# A minibinder against an Arthrobacter antitoxin domain protein

The target was the antitoxin Xre/MbcA/ParS-like toxin-binding domain-containing protein from Arthrobacter.

Target sequence: MKHEPAIPGIHEVVRELTDDLGPTMVSALAGDRVRLTADDWVMEDGPEPDEDEAERLRFAYDQWQLLAAQGADRARAWFIGDNPRLGDESPVMAIHDGRFDDVRNAANAFLKEGTRSDRR

Starting binder sequence: MIEVKEIKNPEDAREALKNPKGRLILKVVHKGKVWEYEIENPKAVLKFFEKIMAGMIEQGLIKVYIEEVIN

All structures and binding outcomes described here were predicted by computation, and none was measured.

The first design carried N41H, at a binder loop position where asparagine rested against the target's Asp82. Put simply, the binder was predicted to hold the target about as tightly as before, and the starting design remained the running best. The histidine lay against the target's Gly81 instead, apparently an even exchange.

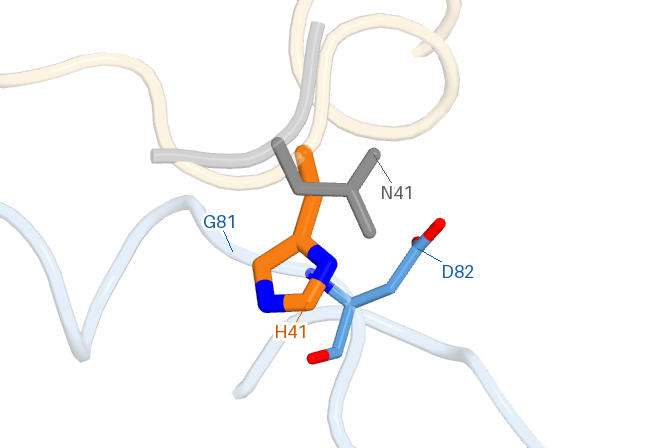
N41H beside the target's Gly81 and Asp82, with the old side chain in gray, the new one in orange and target residues in blue. Throughout, dashed lines are the polar contacts of just the one model drawn; the text goes by what most predictions agree on, which may be fewer bonds.

Y37F removed a hydroxyl from the binder's third strand. Tyr37 had lain against the target's Leu21, Met25, Arg76 and Ile80 and made a hydrogen bond to the Leu21 backbone. If this mutation was made, binding was expected to be better, and the design became the running best. Phenylalanine kept the same neighbors without the hydrogen bond, and the binder's Ile62 gained contact with the target's Leu36. In this largely nonpolar site, the bond may not have repaid the cost of stripping water from the hydroxyl.

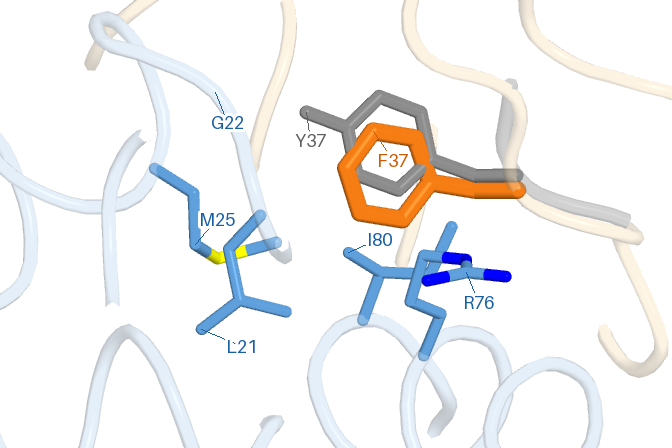
Y37F among the target's Leu21, Met25, Arg76 and Ile80.

K43N replaced a lysine in the binder's second helix that only grazed the target's Asp82. With it, predicted affinity stayed about where it was, and the mutation was not kept. Asparagine was equally peripheral, suggesting that the positive charge had contributed little.

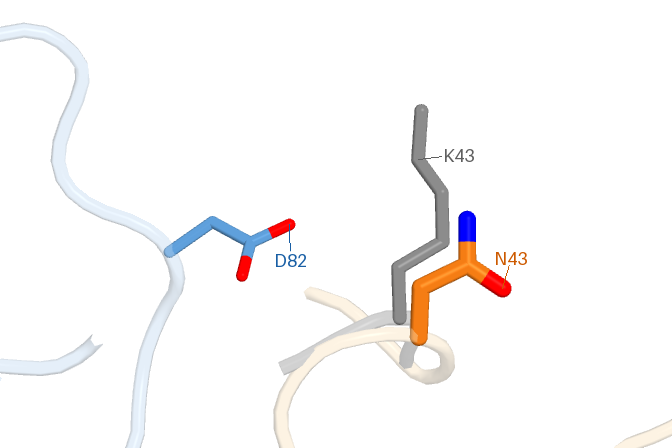
K43N near the target's Asp82.

F48V+L61F altered two hydrophobic binder residues. Phe48, in the second helix, had touched the target's Thr24, Ala28, Val92 and Met93, while Leu61, in a loop, met the target's Leu36. After these mutations the binder showed a computed loss in affinity relative to the running best, and both were discarded. Phe61 still met Leu36, but Val48 touched the target's Met25 and Ile80 instead. The binder's Ile52 and Gln59 lost their contacts with the target's Arg33 and Val34, although its Lys51 gained a salt bridge to the target's Glu89. Valine may have been too small to replace a ring, but neither mutation was tested alone.

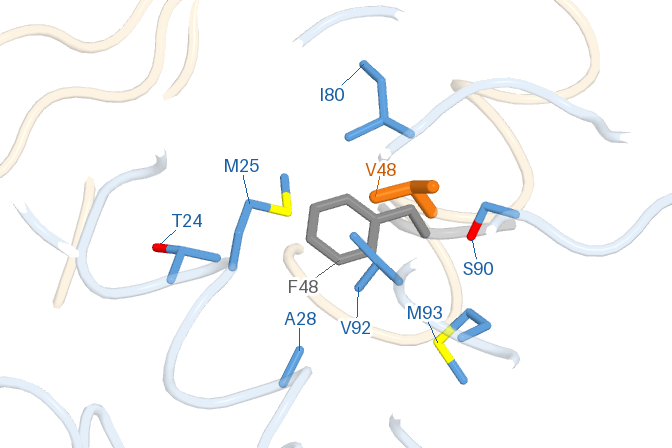
F48V among the target's Thr24, Met25, Ala28, Ile80, Val92 and Met93.

In N41S+M56H, the outgoing loop asparagine had made a hydrogen bond to the target's Asp82, and the methionine, in the second helix, had leaned on the target's Thr24 and Leu36. The pair made the binder stick more tightly in the prediction and joined Y37F in the running best. Ser41 preserved the bond to Asp82. His56 kept methionine's neighbors and added hydrogen bonds to Thr24 and the backbone of the target's Arg35, while the binder's Ile52 and Ile62 eased away from the target's Met93 and Leu36. The added bonds offered a plausible explanation, though the effects of the two mutations could not be separated.

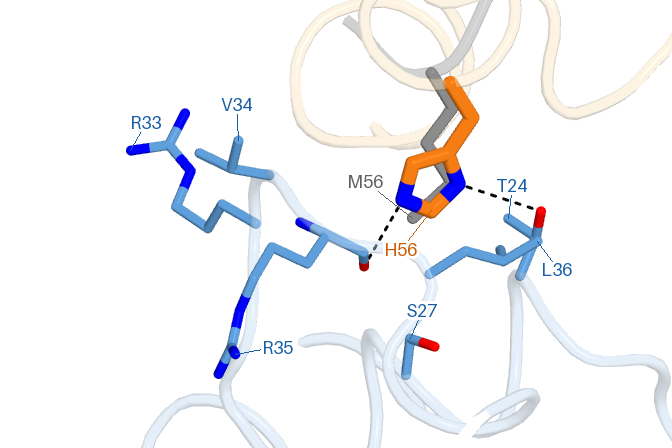
M56H beside the target's Thr24, Arg35 and Leu36.

I62L changed a binder loop residue that lay just within reach of the target's Thr24 and Leu36. If it was made, binding was predicted to be poorer, so isoleucine stayed. Leucine settled against both residues. The binder's Val28 and Met53 also gained contact with Thr24, while its Phe48 lost it. This rearrangement may have been unfavorable, but the contacts did not clearly explain the loss.

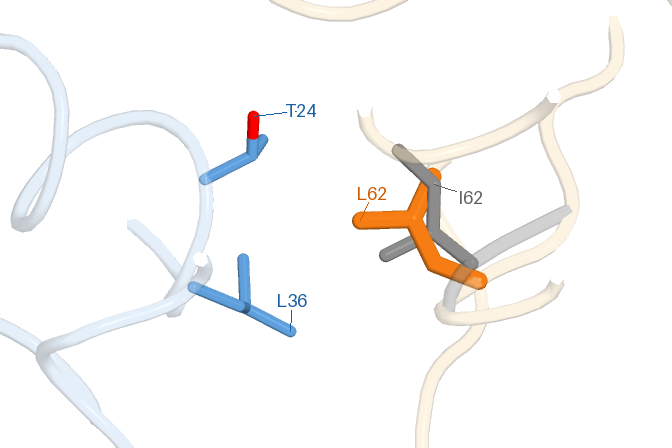
I62L beside the target's Thr24 and Leu36.

K31N replaced a binder loop lysine that formed a salt bridge with the target's Asp39. With this mutation, modelled affinity held level and the running best was unchanged. Asparagine found no lasting partner on the target. The bridge was probably worth little, as is common where water competes for both charges.

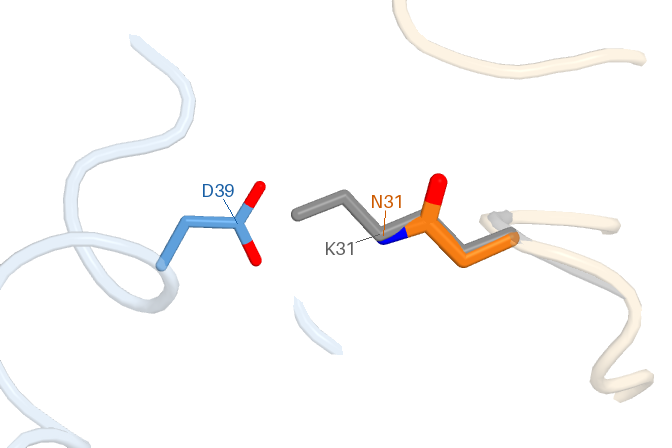
K31N near the target's Asp39.

F48Y+M53L fell within the binder's second helix, where Phe48 touched the target's Thr24, Met25, Ala28, Val92 and Met93, and Met53 only brushed Thr24. Afterward the binder showed predicted parity with the running best, and the pair was not adopted. Tyr48 lay against the target's Ile80 and Val92, Leu53 closed on Thr24, and the binder's His56 gained a hydrogen bond to the target's Val34 backbone. Either another aromatic ring was adequate at position 48, or gains and losses cancelled.

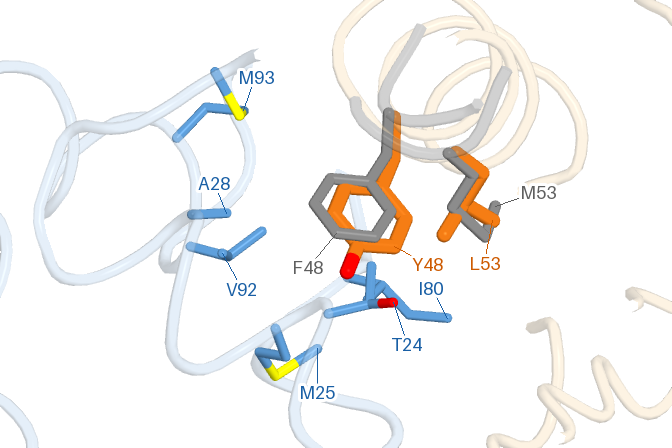
F48Y+M53L with the target's Thr24, Met25, Ala28, Ile80, Val92 and Met93.

E38Y put a ring on the binder's third strand, where glutamate had made glancing contact with the target's Ala77 and Ile80. In short, the binder was expected to stick much as before, and Glu38 was retained. Tyrosine reached the target's Asp73, a contact perhaps too exposed to be useful.

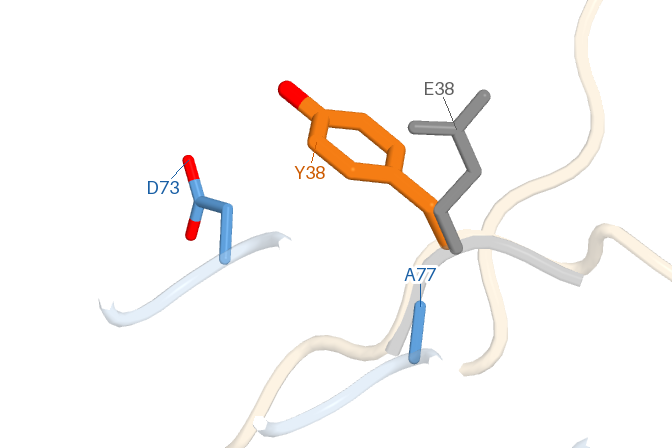
E38Y near the target's Asp73 and Ala77.

E36Q neutralized a glutamate on the same strand that scarcely reached the target's Arg76. If it was made, computed binding was comparable, and the running best stood. Glutamine stayed just as marginal, so there had probably been no strong charge pairing to lose.

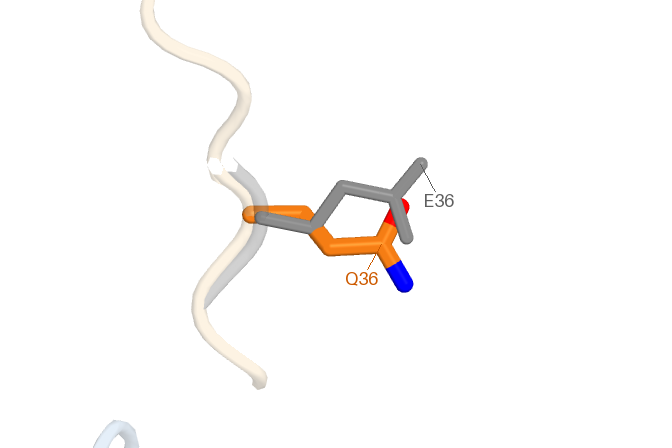
E36Q on the binder, with no target residue close enough to be drawn.

K31R exchanged the binder lysine that paired with the target's Asp39 for another positive residue. With arginine, predicted affinity was essentially unmoved, and lysine stayed. Arg31 only skimmed Asp39, a further sign that this salt bridge was dispensable.

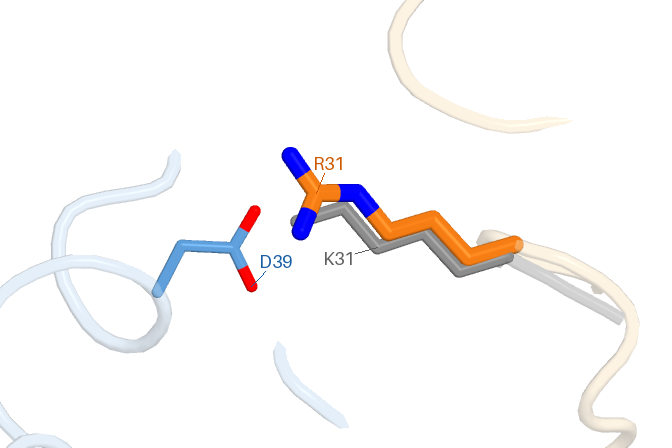
K31R near the target's Asp39.

K47N shortened a side chain in the binder's second helix that had made a hydrogen bond to the target's Asp88 backbone. After the mutation, modelled affinity was on a par with the running best, which was retained. Asparagine lost the bond and only lightly met the target's Glu89 and Met93, implying that the bond had carried little weight.

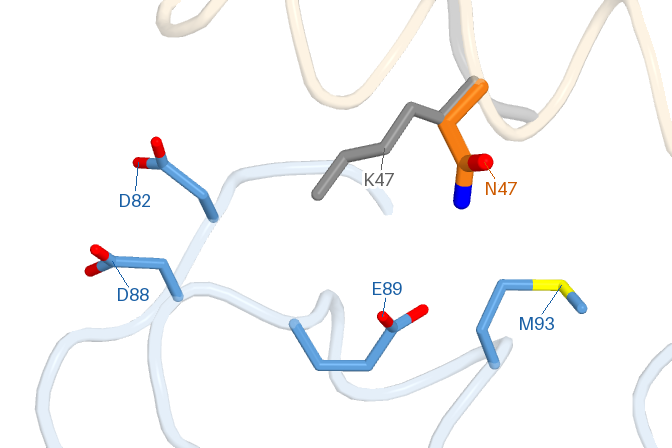
K47N with the target's Asp82, Asp88, Glu89 and Met93.

L61V trimmed the binder loop leucine that rested on the target's Leu36. Put simply, the predicted grip on the target was about the same, and the mutation was left behind. Valine still reached Leu36, and the binder's Ile62 joined it there, possibly making up for the lost bulk.

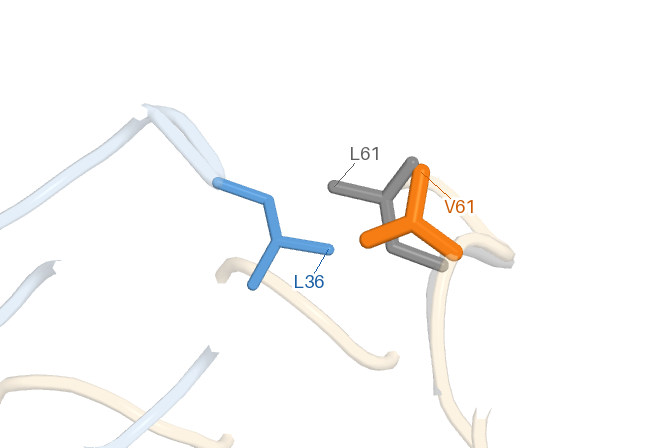
L61V beside the target's Leu36.

A44G+V69I changed the binder's Ala44, which sat in the second helix against the target's Gly81 and Asp82, and its Val69, which lay in the fourth strand without persistent target contact. If both were made, binding was expected to be comparable, and neither was carried forward. Ile69 stayed out of the interface, while the Gly44 backbone made a hydrogen bond to Asp82. The binder's Ser41 moved its bond to the Asp82 backbone, its Lys47 formed a salt bridge with that aspartate, and its Phe48 lost the target's Met93. These shifts seemed to balance.

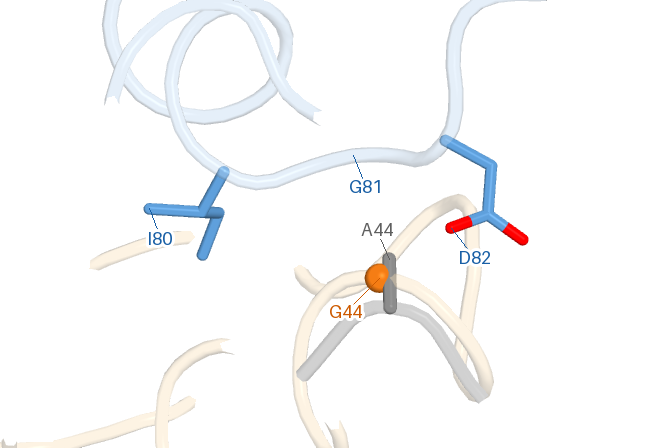
A44G beside the target's Ile80, Gly81 and Asp82.

H56D replaced the binder histidine that touched the target's Thr24 and Leu36 and made hydrogen bonds to Thr24 and the Arg35 backbone. With aspartate, predicted affinity fell, and histidine was kept. Asp56 retained only the Leu36 contact, and the binder's Phe48 drew away from the target's Ala28 and Met93. A short, charged side chain probably could not reproduce histidine's bonds and was costly to bury beside a leucine.

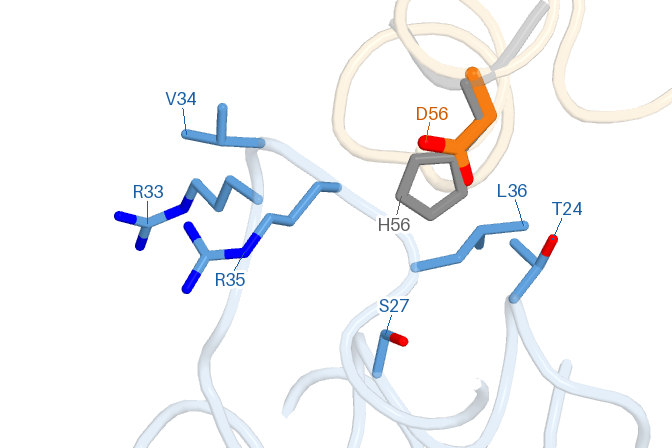
H56D with the target's Thr24, Arg35 and Leu36.

A44H introduced a ring where the binder's alanine had fitted against the target's Gly81 and Asp82. After this mutation the binder showed a modelled loss in affinity against the running best, so alanine remained. His44 touched Asp82 and their backbones formed a hydrogen bond, but the binder's Phe48, one helical turn away, lost the target's Met25 and Ala28. Since glycine had been tolerated, the likely cause was extra bulk displacing the helix.

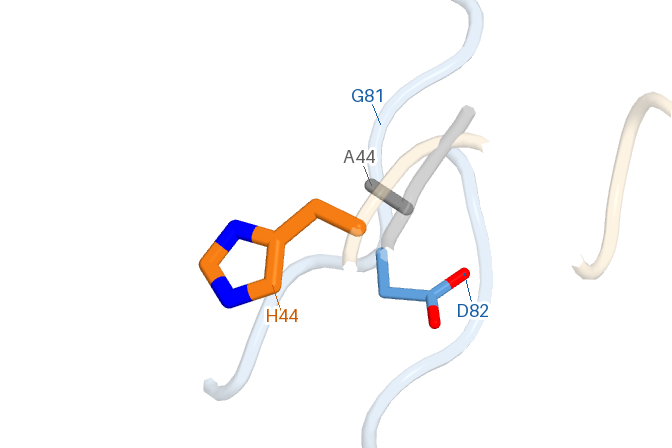
A44H near the target's Gly81 and Asp82, with the old binder laid onto the new pose.

S41H+H56W enlarged two binder residues: Ser41, hydrogen-bonded to the target's Asp82, and His56, bonded to the target's Thr24 and Arg35 backbone. Together they made the binder stick less tightly in the prediction, and both were dropped. Trp56 spread across the target's Thr24, Ser27 and Arg33 through Leu36, trading histidine's bonds for one to the Val34 backbone. His41 touched the target's Gly81 and Asp82, bonding to the latter through the backbone. Histidine at position 41 had earlier been neutral, which hinted, without proving it, that tryptophan's broader contact was a poor substitute for histidine's polar fit.

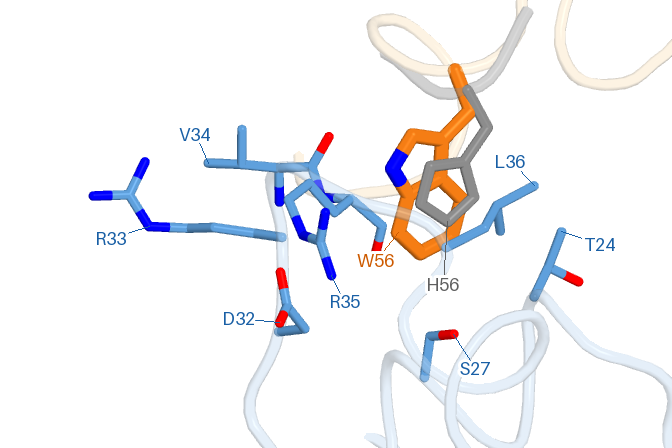
H56W with the target's Thr24, Ser27 and Asp32 through Leu36.

W35K+H56F changed the same binder histidine along with Trp35 in the third strand. That tryptophan had lain over the target's Leu21, Gly22 and Pro23 and made hydrogen bonds to the backbone of its Thr18 and Asp19. With this pair, computed affinity fell sharply, and the running best stood. Lys35 kept the Asp19 bond but lost Thr18 and Pro23 and came close to the target's positively charged Arg76, while the binder's Phe37 lost Leu21. Phe56 covered much the same surface as Trp56 had, without hydrogen bonds. The missing indole, charge repulsion and the lost histidine bonds could all have contributed, in unknown shares.

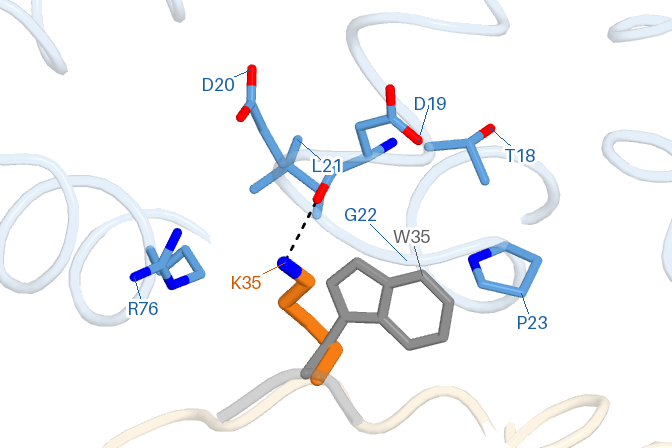
W35K with the target's Thr18 through Pro23 and Arg76.

The best design overall carried Y37F+N41S+M56H. It was predicted to bind far better than the starting design, and its interface was modelled with confidence.

Final binder sequence: MIEVKEIKNPEDAREALKNPKGRLILKVVHKGKVWEFEIESPKAVLKFFEKIMAGHIEQGLIKVYIEEVIN

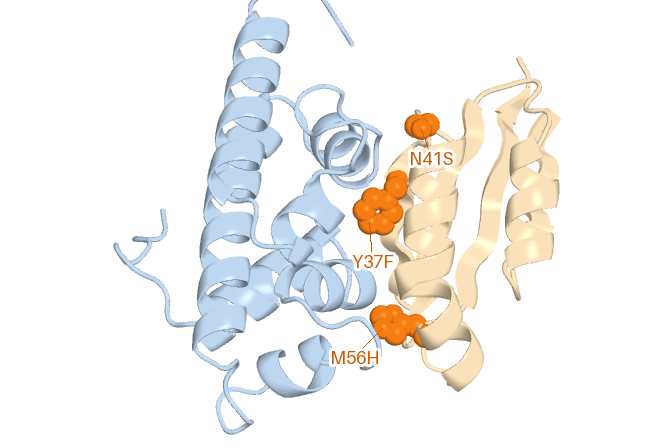
The final complex, with the target in pale blue, the binder in pale orange and the side chains that differ from the start as orange spheres.

The predictions favored a binder built around aromatic side chains: Trp35 over the target's Leu21 to Pro23, phenylalanine rather than tyrosine at position 37 against the target's Leu21, Met25 and Ile80, and a ring at position 48 near the target's Val92. At binder position 56 they favored histidine, which combined close contact with hydrogen bonds to the target's Thr24 and Arg35 backbone, although its gain was seen only alongside Ser41. They also preferred a small residue at binder position 44 and isoleucine over leucine at 62.

Binder positions 31, 36, 38, 43 and 47 tolerated the substitutions tried, including loss of charge, and valine sufficed at 61. The predictions argued against bulk at 44 and aspartate at 56 and, on the evidence of paired mutations only, against large aromatics at 56, valine at 48 and lysine at 35 near the target's Arg76. Side chains that matched their site in size and polarity generally fared better than those that merely touched more of the target.